A phenylalanine projects from a helix of the target, the Death-on-curing protein from Eubacteriales, amid a mix of hydrophobic and polar side chains. The binder designed against this site is a nanobody.

Target sequence: MIVLSTQKVMQLHRFLMQETGGLDGLRDEGLFDSAVQGPFATFGGQELYPSIEEKAAKLGVTLTKNHAFLDGNKRIGAYALLIFLDVNGVAMEYSDADLISLGLGMADGTLDYEDVMGWIHKHKTGELSQPDPT

Starting nanobody: EVQLVESGGGVVQPGGSLRLSCAASGFTSDDLFLYWYRQAAGIERELIASILGGRITTYVDSVKGRFTISRDNSENTMYLQMNSLRAEDTGLYYCATSVTVNGRNVTVWGQGTLVTVSS

A model of the two together, with the target as the first chain:
């Protein structure tokens, strides 16, 4: 499984802000670390989010809702979700409007974790060839 | 160490097409974000397209609809398909990626491939 490190998510956010002119930087580093690590949380030695899709949904929702960045919180949440799915062999199909609605819905609370799981299943088209478990 | 080598540049007439390639070596699991930049004479290097992971793409407005970035998962190669080329597209084209070196994020650049659009 390929994991988006905190450094990689910061790279992504900086890139997204450069592209659209948003403010770079974190508002709250603790909330940021919590959002990136949350998908990999365990209880009693068991993963709380065992599947790739569950981890992606948790990552996207938490990155968006924790509001850890000065700007671009909905965009970083949507892109991190999609990139995590893509690099782990989950193929997706969606329009620009679908992506915007996902980010807005996570940010304004109209899409919770279960709704985002539904969104992932609705837009999943298949598996990419042989995902790398490392 | 990550190394990037561009190819496919050349001379083309306005309205023409070129396909640029970026061959990558030394990739690790941290090679998720690949970019195309261009530099015209007297202008700073500018981002024009990105591929984030395998299939997630972004473009600046000046190339949207004309350029398509892609990546072949099996070849460690990124492409830029350039259609409907214009004189203002003339310049040196670079591929780039971000890597982590000693805990710091560093941009790795290729050597560049020249695209000349002239009648």
């Amino acid at each position: 499984m390929i994991v988006l490190s905190t450094q990689k998510v910061m790279q992504l956010h900086r890139f997204l802000m450069q592209e659209t002119g948003g403010l770079d930087g974190l508002r709250d580093e603790g909330l940021f670390d919590s959002a990136v690590q949350g998908p990999f949380a365990t209880f009693g030695g068991q993963e709380l989010y065992p599947s790739i899709e569950e981890k992606a949904a948790k990552l996207g929702v938490t990155l968006t809702k924790n509001h850890a960045f000065l700007d671009g919180n909905k965009r970083i949440g949507a892109y991190a979700l999609l990139i995590f799915l893509d690099v782990n062999g989950v193929a997706m199909e969606y329009s620009d409007a679908d992506l915007i609605s996902l980010g807005l819905g996570m940010a304004d609370g109209t899409l919770d974790y279960e709704d985002v799981m539904g969104w992932i299943h609705k837009h999943k088209t298949g598996e990419l060839s042989q995902p790398d478990p490392t | 160490e990550v190394q990037l080598v561009e190819s496919g540049g050349g001379v083309v007439q306005p309205g023409g097409s070129l396909r640029l390639s970026c061959a990558a070596s030394g990739f690790t699991s941290d090679d998720l974000f690949l970019y195309w930049y261009r530099q015209a004479a007297g202008i700073e290097r500018e981002l024009i397209a990105s591929i984030l992971g395998g299939r997630i793409t972004t473009y600046v407005d000046s190339v949207k609809g004309r350029f398509t970035i892609s990546r072949d998962n099996s070849e460690n190669t990124m492409y830029l398909q350039m259609n409907s080329l214009r004189a203002e597209d003339t310049g040196l084209y670079y591929c780039a990626t971000s890597v982590t070196v000693n805990g710091r994020n560093v941009t790795v650049w290729g050597q560049g491939t020249l695209v000349t659009v002239s009648s």

All structures and binding effects here are computed, and none has been tested by experiment. Numbering is sequential along each chain, with no antibody scheme. Every substitution is in the binder and is made on the running best, initially the starting design.

## Variant 1: N105R

Binder Asn105, in CDR3, lies against target Gln11 and hydrogen-bonds to it. How does N105R compare with the running best in affinity?

Prediction: It falls far short. No reliable binding pose emerges, so the new contacts are unknown. Arginine may be too long to replace a compact pairing of amides.

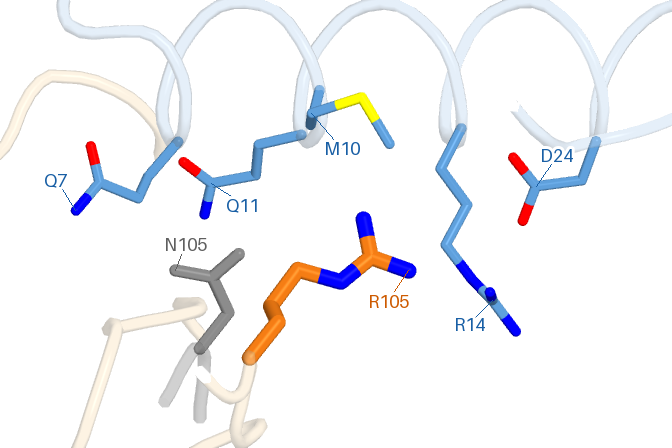
N105R is shown with target Gln7, Gln11 and Arg14, the old side chain in gray, the new in orange and target residues in blue. In every panel, a dashed line is a polar contact in that particular model; the description keeps to bonds found in a majority of the models.

## Variant 2: G53A

Binder Gly53, in CDR2, only grazes target Asp86 and Val87. Does binding go down with G53A?

Prediction: Yes, it drops sharply. The nanobody can no longer be placed with confidence. Perhaps there is no room for a methyl group, or the loop needs a backbone shape that favors glycine.

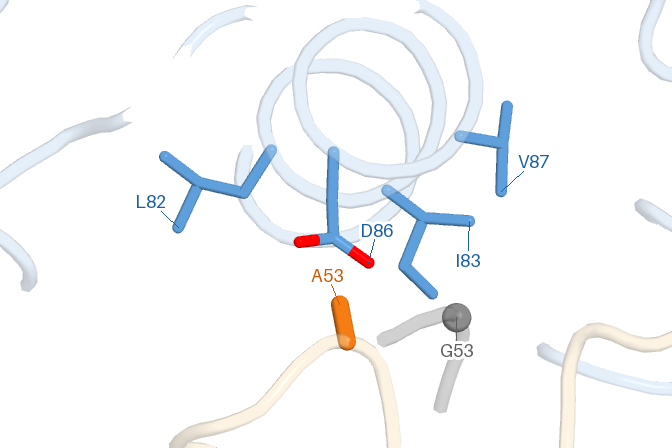
G53A is shown with target Leu82, Ile83, Asp86 and Val87.

## Variant 3: Y35E

Binder Tyr35, in CDR1, rests against target Phe15. What does Y35E do to target engagement?

Prediction: Probably much weaker engagement. The model finds no convincing arrangement of the complex. A charged carboxylate is likely a poor replacement for an aromatic ring beside a nonpolar partner.

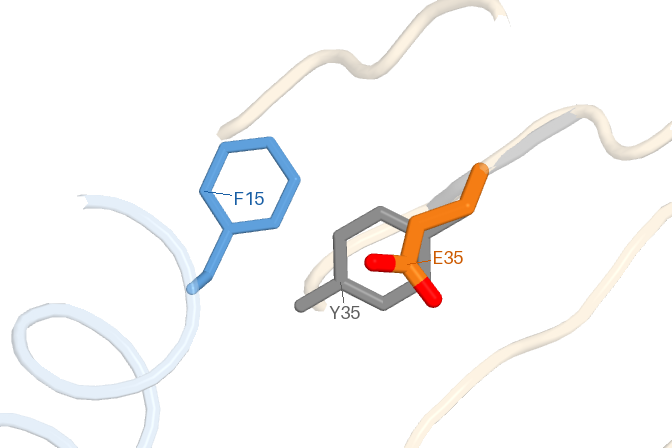
Y35E is overlaid on the earlier design's pose, with target Phe15.

## Variant 4: Y35I

Y35I replaces the same binder ring beside target Phe15 with a branched hydrocarbon. What is the consequence for binding?

Prediction: Decline. Ile35 still meets target Phe15, and binder Arg55 gains a salt bridge to target Asp86. However, binder Leu32 loses target Val87, and binder Phe33 loses target Lys8 and Leu12. Hydrophobicity alone seems insufficient, and the ring may help position the rest of CDR1.

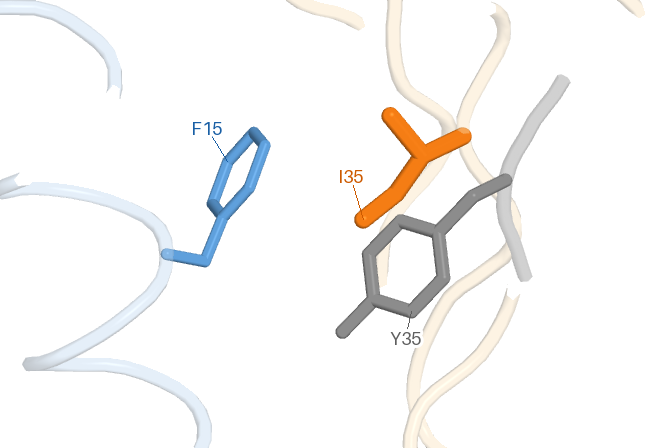
Y35I is shown with target Phe15.

## Variant 5: Y35H+L52T+S98I

Binder Tyr35 and Leu52 both touch target Phe15, with Leu52 also reaching target Ile83, while binder Ser98 meets target Gln11. Would Y35H+L52T+S98I give a better binder?

Prediction: No, a far worse binder. Its placement on the target is uncertain. Two smaller, more polar side chains around target Phe15 could be responsible, but the three effects cannot be separated.

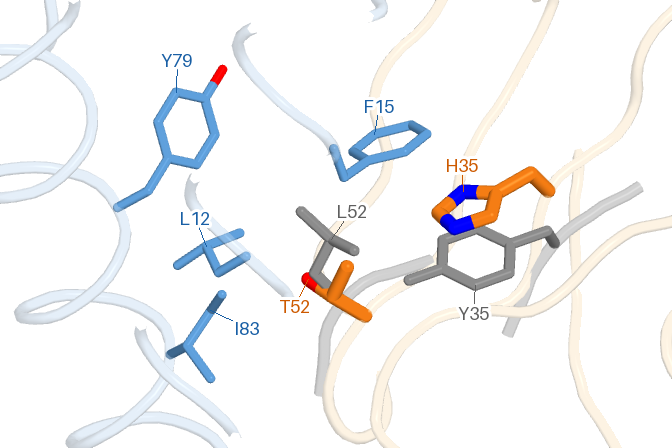
L52T and Y35H are shown with target Leu12, Phe15, Tyr79 and Ile83.

## Variant 6: I56M+T100H+N105T

Binder Ile56 nestles against target Tyr79, Leu82 and Ile83. In CDR3, Thr100 skims target Gln7 and Gln11, and Asn105 hydrogen-bonds to the latter. How does the affinity of I56M+T100H+N105T compare with that of the running best?

Prediction: It falls well short. There is no dependable pose to inspect. The loss could come from disturbed hydrophobic packing, disturbed hydrogen bonding or both.

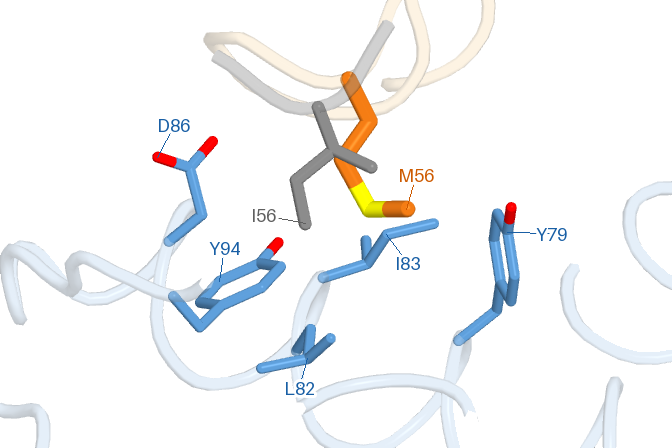
I56M is shown with target Tyr79, Leu82 and Ile83.

## Variant 7: G103F

Binder Gly103, in CDR3, makes a backbone hydrogen bond to target Gln7. Does introducing G103F reduce binding?

Prediction: No, it holds steady. Phe103 finds no lasting partner, and binder Thr58 loses contact with target Phe15. The original hydrogen bond appears dispensable. The substitution is not kept.

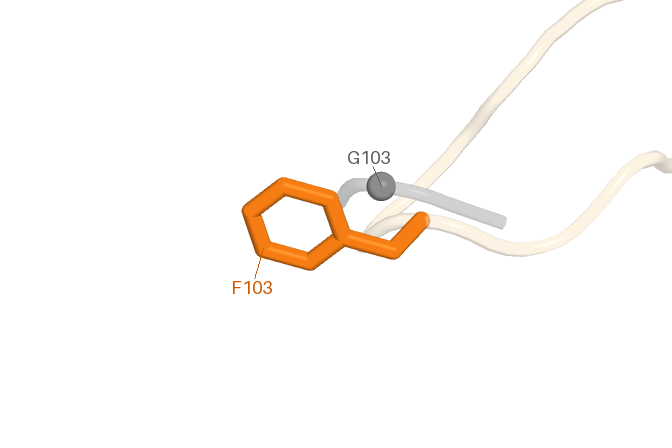
G103F is shown with the old binder overlaid on the new pose and no target residue near enough to draw.

## Variant 8: F33W+L52Q+Y59F

Binder Phe33, in CDR1, sits among target Lys8, Gln11, Leu12 and Ile83. In CDR2, Leu52 touches target Phe15 and Ile83, and Tyr59 brushes target Glu19. What follows for engagement from F33W+L52Q+Y59F?

Prediction: Probably far weaker engagement. No trustworthy complex results. Tryptophan may crowd its niche, and glutamine may suit its nonpolar neighbors poorly, though no substitution here is tested alone.

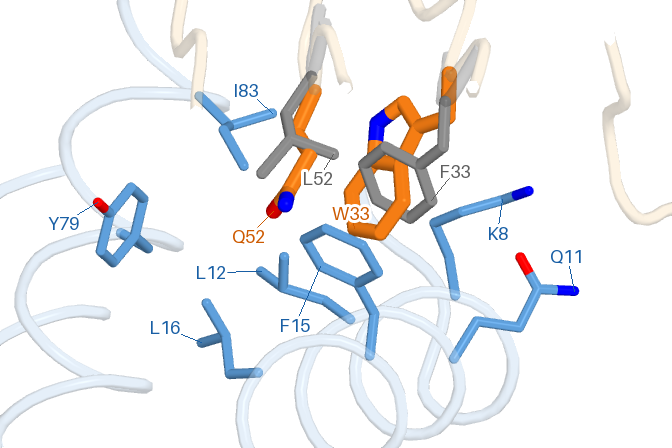
L52Q and F33W are overlaid on the earlier design's pose, with target Lys8, Gln11, Leu12, Phe15 and Ile83.

## Variant 9: T58Y

Binder Thr58, in CDR2, touches target Phe15 and Glu19 and hydrogen-bonds to the glutamate. What verdict describes the effect of T58Y on binding?

Prediction: None. Tyr58 touches both residues without the hydrogen bond, and binder framework residue Leu47 now reaches target Glu19. Added packing may roughly offset the lost bond. The starting design remains the running best.

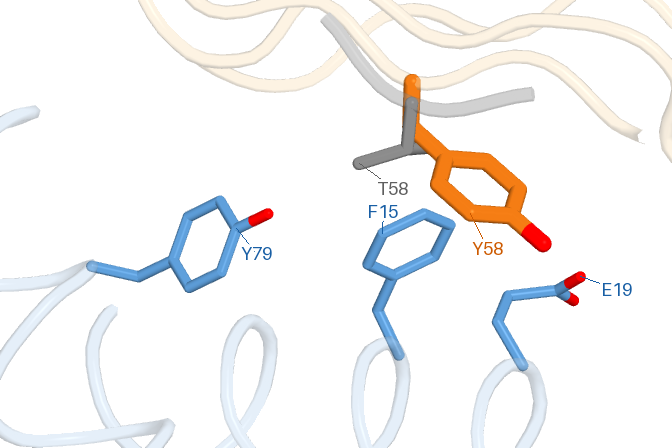
T58Y is shown with target Phe15, Glu19 and Tyr79.

## Variant 10: G54A

The backbone of binder Gly54, in CDR2, hydrogen-bonds to target Asp86. Would choosing G54A give a better binder?

Prediction: Yes, a better binder. Ala54 keeps that bond, while binder Leu32, Ile56 and Thr58 lose contact with target Val87, Tyr79 and Phe15, respectively. The contacts do not explain the gain, although alanine might stiffen the loop. This variant becomes the running best.

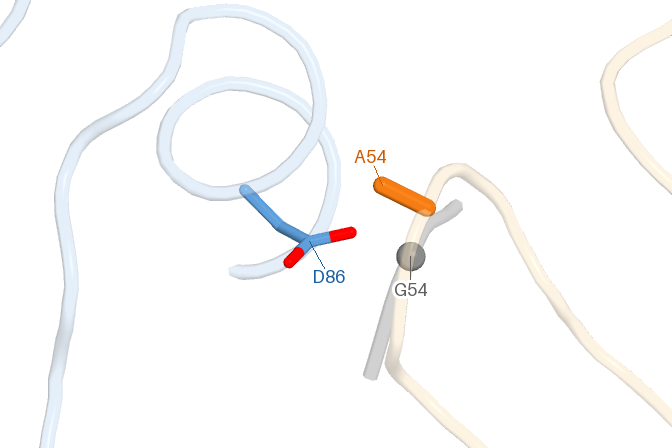
G54A is shown with target Asp86.

## Variant 11: A54F+S98N+V99L

Binder Ala54 bonds through its backbone to target Asp86. In CDR3, Ser98 rests on target Gln11, which binder Val99 scarcely reaches. How does A54F+S98N+V99L compare with the running best in affinity?

Prediction: It outperforms the running best. Phe54 retains the bond and adds packing against target Ile2, Val87 and Pro131, while Asn98 and Leu99 behave much like their predecessors. Binder Arg55 gains packing against target Asp86, and binder Phe33 loses target Ile83. The ring's nonpolar contacts are a plausible cause, but the credit belongs to the set, and all three substitutions carry forward.

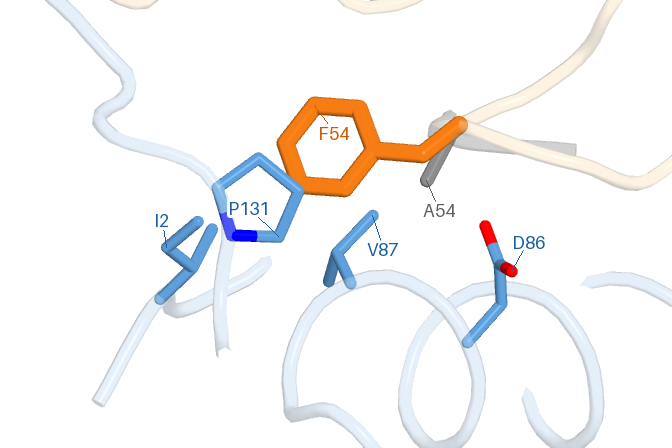
A54F is shown with target Ile2, Asp86, Val87 and Pro131.

## Variant 12: D31N

Binder Asp31, in CDR1, has only marginal contact with target Lys8. Does binding fall with D31N?

Prediction: No, it stays about level. Asn31 makes no persistent target contact, and the negative charge it removes seems to contribute little. The running best keeps Asp31.

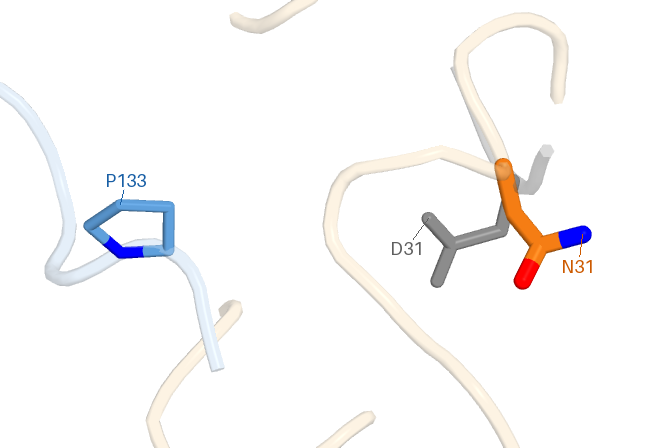
D31N is shown with target Pro133.

## Variant 13: S50M+R55Y+T58W

In CDR2, Ser50 touches target Phe15, and Thr58 now only skims target Phe15, Glu19 and Tyr79. Binder Arg55 lies against target Asp86 and Leu128, holding the aspartate through hydrogen bonds and a salt bridge. How does S50M+R55Y+T58W affect engagement?

Prediction: Probably much weaker engagement. Met50 still meets target Phe15, and Trp58 hydrogen-bonds to target Glu19. Tyr55 keeps the packing and its own backbone bond, but loses the salt bridge and the bond to the aspartate's backbone. Binder Thr100 also loses a hydrogen bond to target Gln11. The missing charge pair or the combined bulk could be to blame.

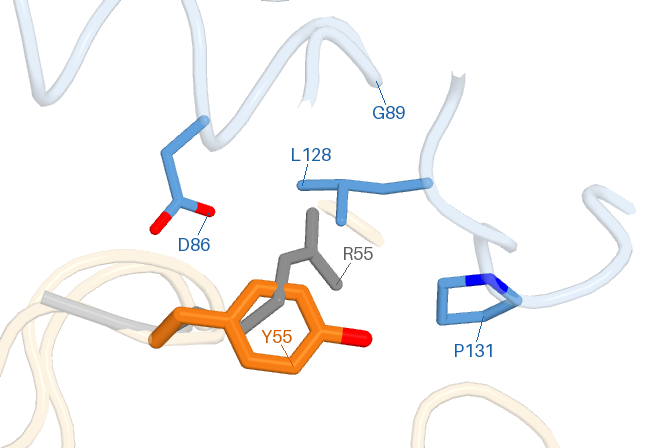
R55Y is shown with target Asp86, Leu128 and Pro131.

## Variant 14: S29F

Binder Ser29, in CDR1, has no regular partner on the target. What effect does S29F have on binding?

Prediction: None. Phe29 likewise stays out of steady contact. Target Lys8 trades a backbone hydrogen bond with binder Asp30 for one with binder Asp31, plus a salt bridge, and binder Phe33 regains target Ile83. These shifts apparently bring no net benefit, and the substitution is left behind.

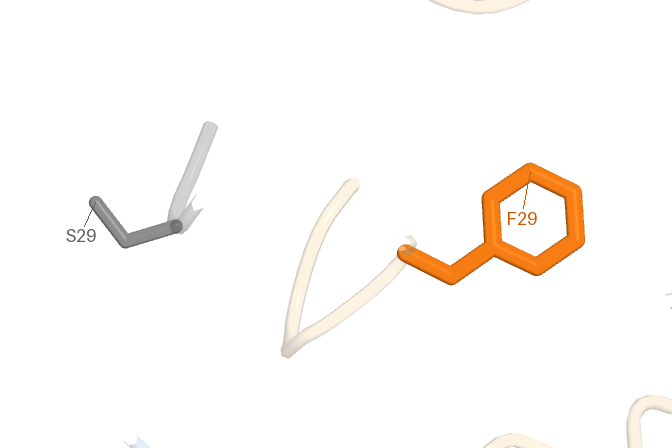
S29F is shown with the old binder overlaid on the new pose and no target residue within drawing range.

## Variant 15: Y35I

Binder Tyr35 still rests against target Phe15 in the running best, which now carries Phe54, Asn98 and Leu99. Would Y35I give a better binder in this setting?

Prediction: No, a much worse binder. Ile35 keeps touching target Phe15 and binder Thr58 gains a hydrogen bond to target Glu19, but binder Phe33 again loses target Lys8. A decline in both backgrounds suggests that tyrosine's size and flat shape matter.

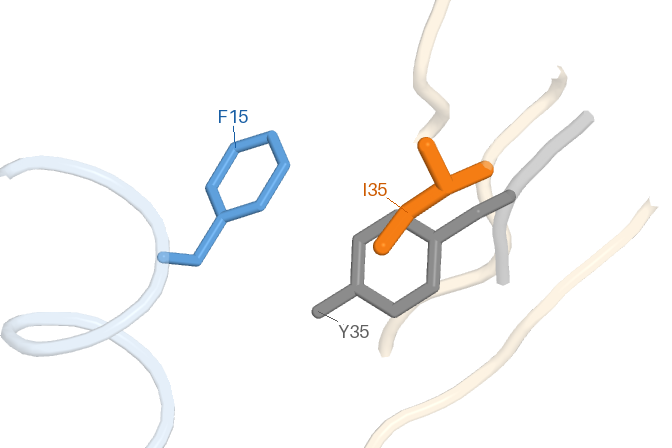
Y35I is shown beside target Phe15.

## Variant 16: F33V

Binder Phe33 currently lies against target Lys8, Gln11 and Leu12. How does F33V measure up to the running best in affinity?

Prediction: It falls far short. Val33 touches target Phe15 in place of those partners. Binder Asn98 and Thr100 lose their hold on target Gln11, and binder Leu47 loses target Phe15. Valine is probably too short to fill the ring's space, with effects that spread to CDR3.

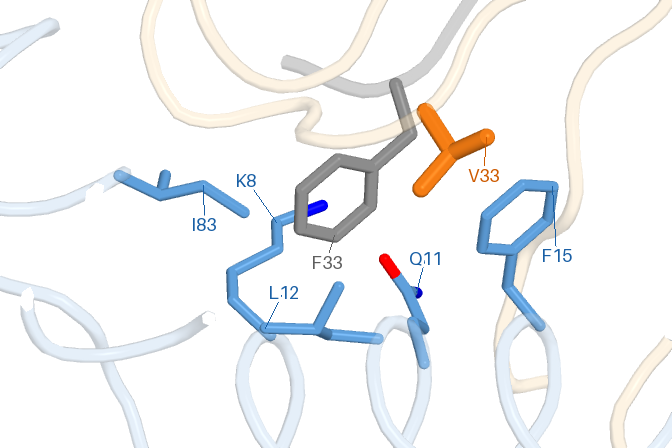
F33V is shown with target Lys8, Gln11, Leu12, Phe15 and Ile83.

## Variant 17: T58F

Binder Thr58 makes only glancing contact with target Phe15, Glu19 and Tyr79. Does binding go down with T58F?

Prediction: No, it goes up. Phe58 settles against target Phe15 and Tyr79. Among other shifts, binder Phe33 regains target Ile83, while binder Leu47 and Leu52 give up target Phe15 and Tyr79, respectively. A plain ring seems to bridge the two target aromatics. Tyrosine and tryptophan here both touch target Glu19 without packing against Tyr79, though their different backgrounds limit the comparison. T58F is kept.

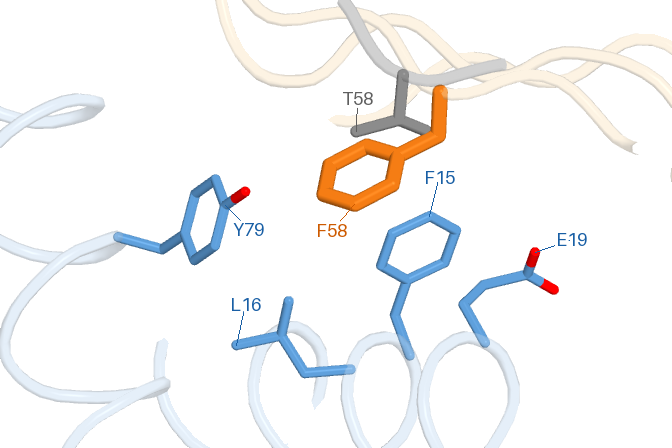
T58F is shown with target Phe15, Leu16, Glu19 and Tyr79.

## Variant 18: V106D

Binder Val106, in CDR3, makes no sustained contact with the target. What is the consequence of V106D for engagement?

Prediction: Probably no change. Asp106 also lacks a target partner, which likely explains why the charge is tolerated. The substitution is not adopted.

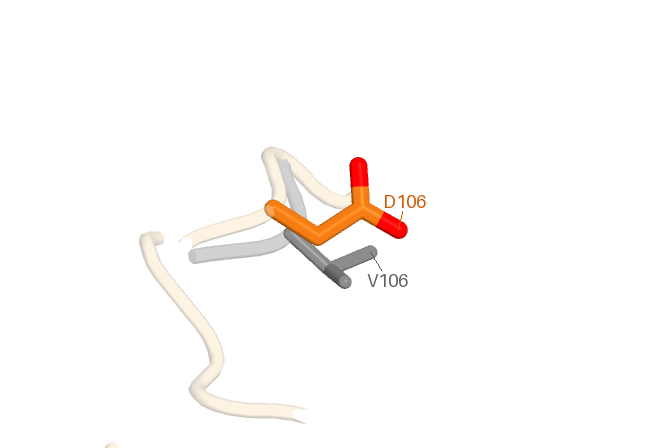
V106D is shown with no target residue close enough to draw.

## The resulting design

The overall best is variant 17, which carries G54F+T58F+S98N+V99L relative to the start. It is predicted to bind far better than the starting design, with a confidently modeled interface.

Final sequence: EVQLVESGGGVVQPGGSLRLSCAASGFTSDDLFLYWYRQAAGIERELIASILGFRITFYVDSVKGRFTISRDNSENTMYLQMNSLRAEDTGLYYCATNLTVNGRNVTVWGQGTLVTVSS

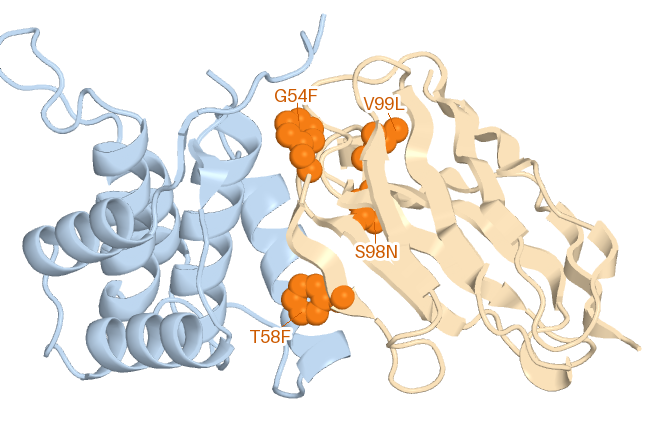
The final complex is shown with the target in pale blue, the binder in pale orange and side chains that differ from the start as orange spheres.

## What this target wants

The predictions favor an aromatic and hydrophobic core spanning the target's helices. Binder Phe33 fits among target Lys8, Gln11, Leu12 and Ile83. Binder Tyr35, Ser50, Leu52 and Phe58 surround target Phe15, and binder Ile56 covers target Tyr79, Leu82 and Ile83. Single substitutions support the rings at 33, 35 and 58, whereas the case for Ser50, Leu52 and Ile56 rests on contacts and combined changes.

Beside this core, the favored CDR2 keeps glycine at 53 and offers target Asp86 backbone hydrogen bonds from 54 and 55, plus a salt bridge from Arg55. Position 54 does better with alanine than glycine, and better again with phenylalanine in the company of Asn98 and Leu99. In CDR3, the compact polar residues Asn98, Thr100 and Asn105 gather around target Gln11.

The predictions disfavor replacing the binder's rings at 33 or 35 with smaller side chains, adding even a methyl at 53, or placing arginine at 105. Combinations that make position 52 polar or remove Arg55 also fare poorly. The substitutions tried at binder positions 29, 31, 103 and 106 leave expected binding about the same, so even a large hydrophobic side chain seems to offer little unless it reaches the target.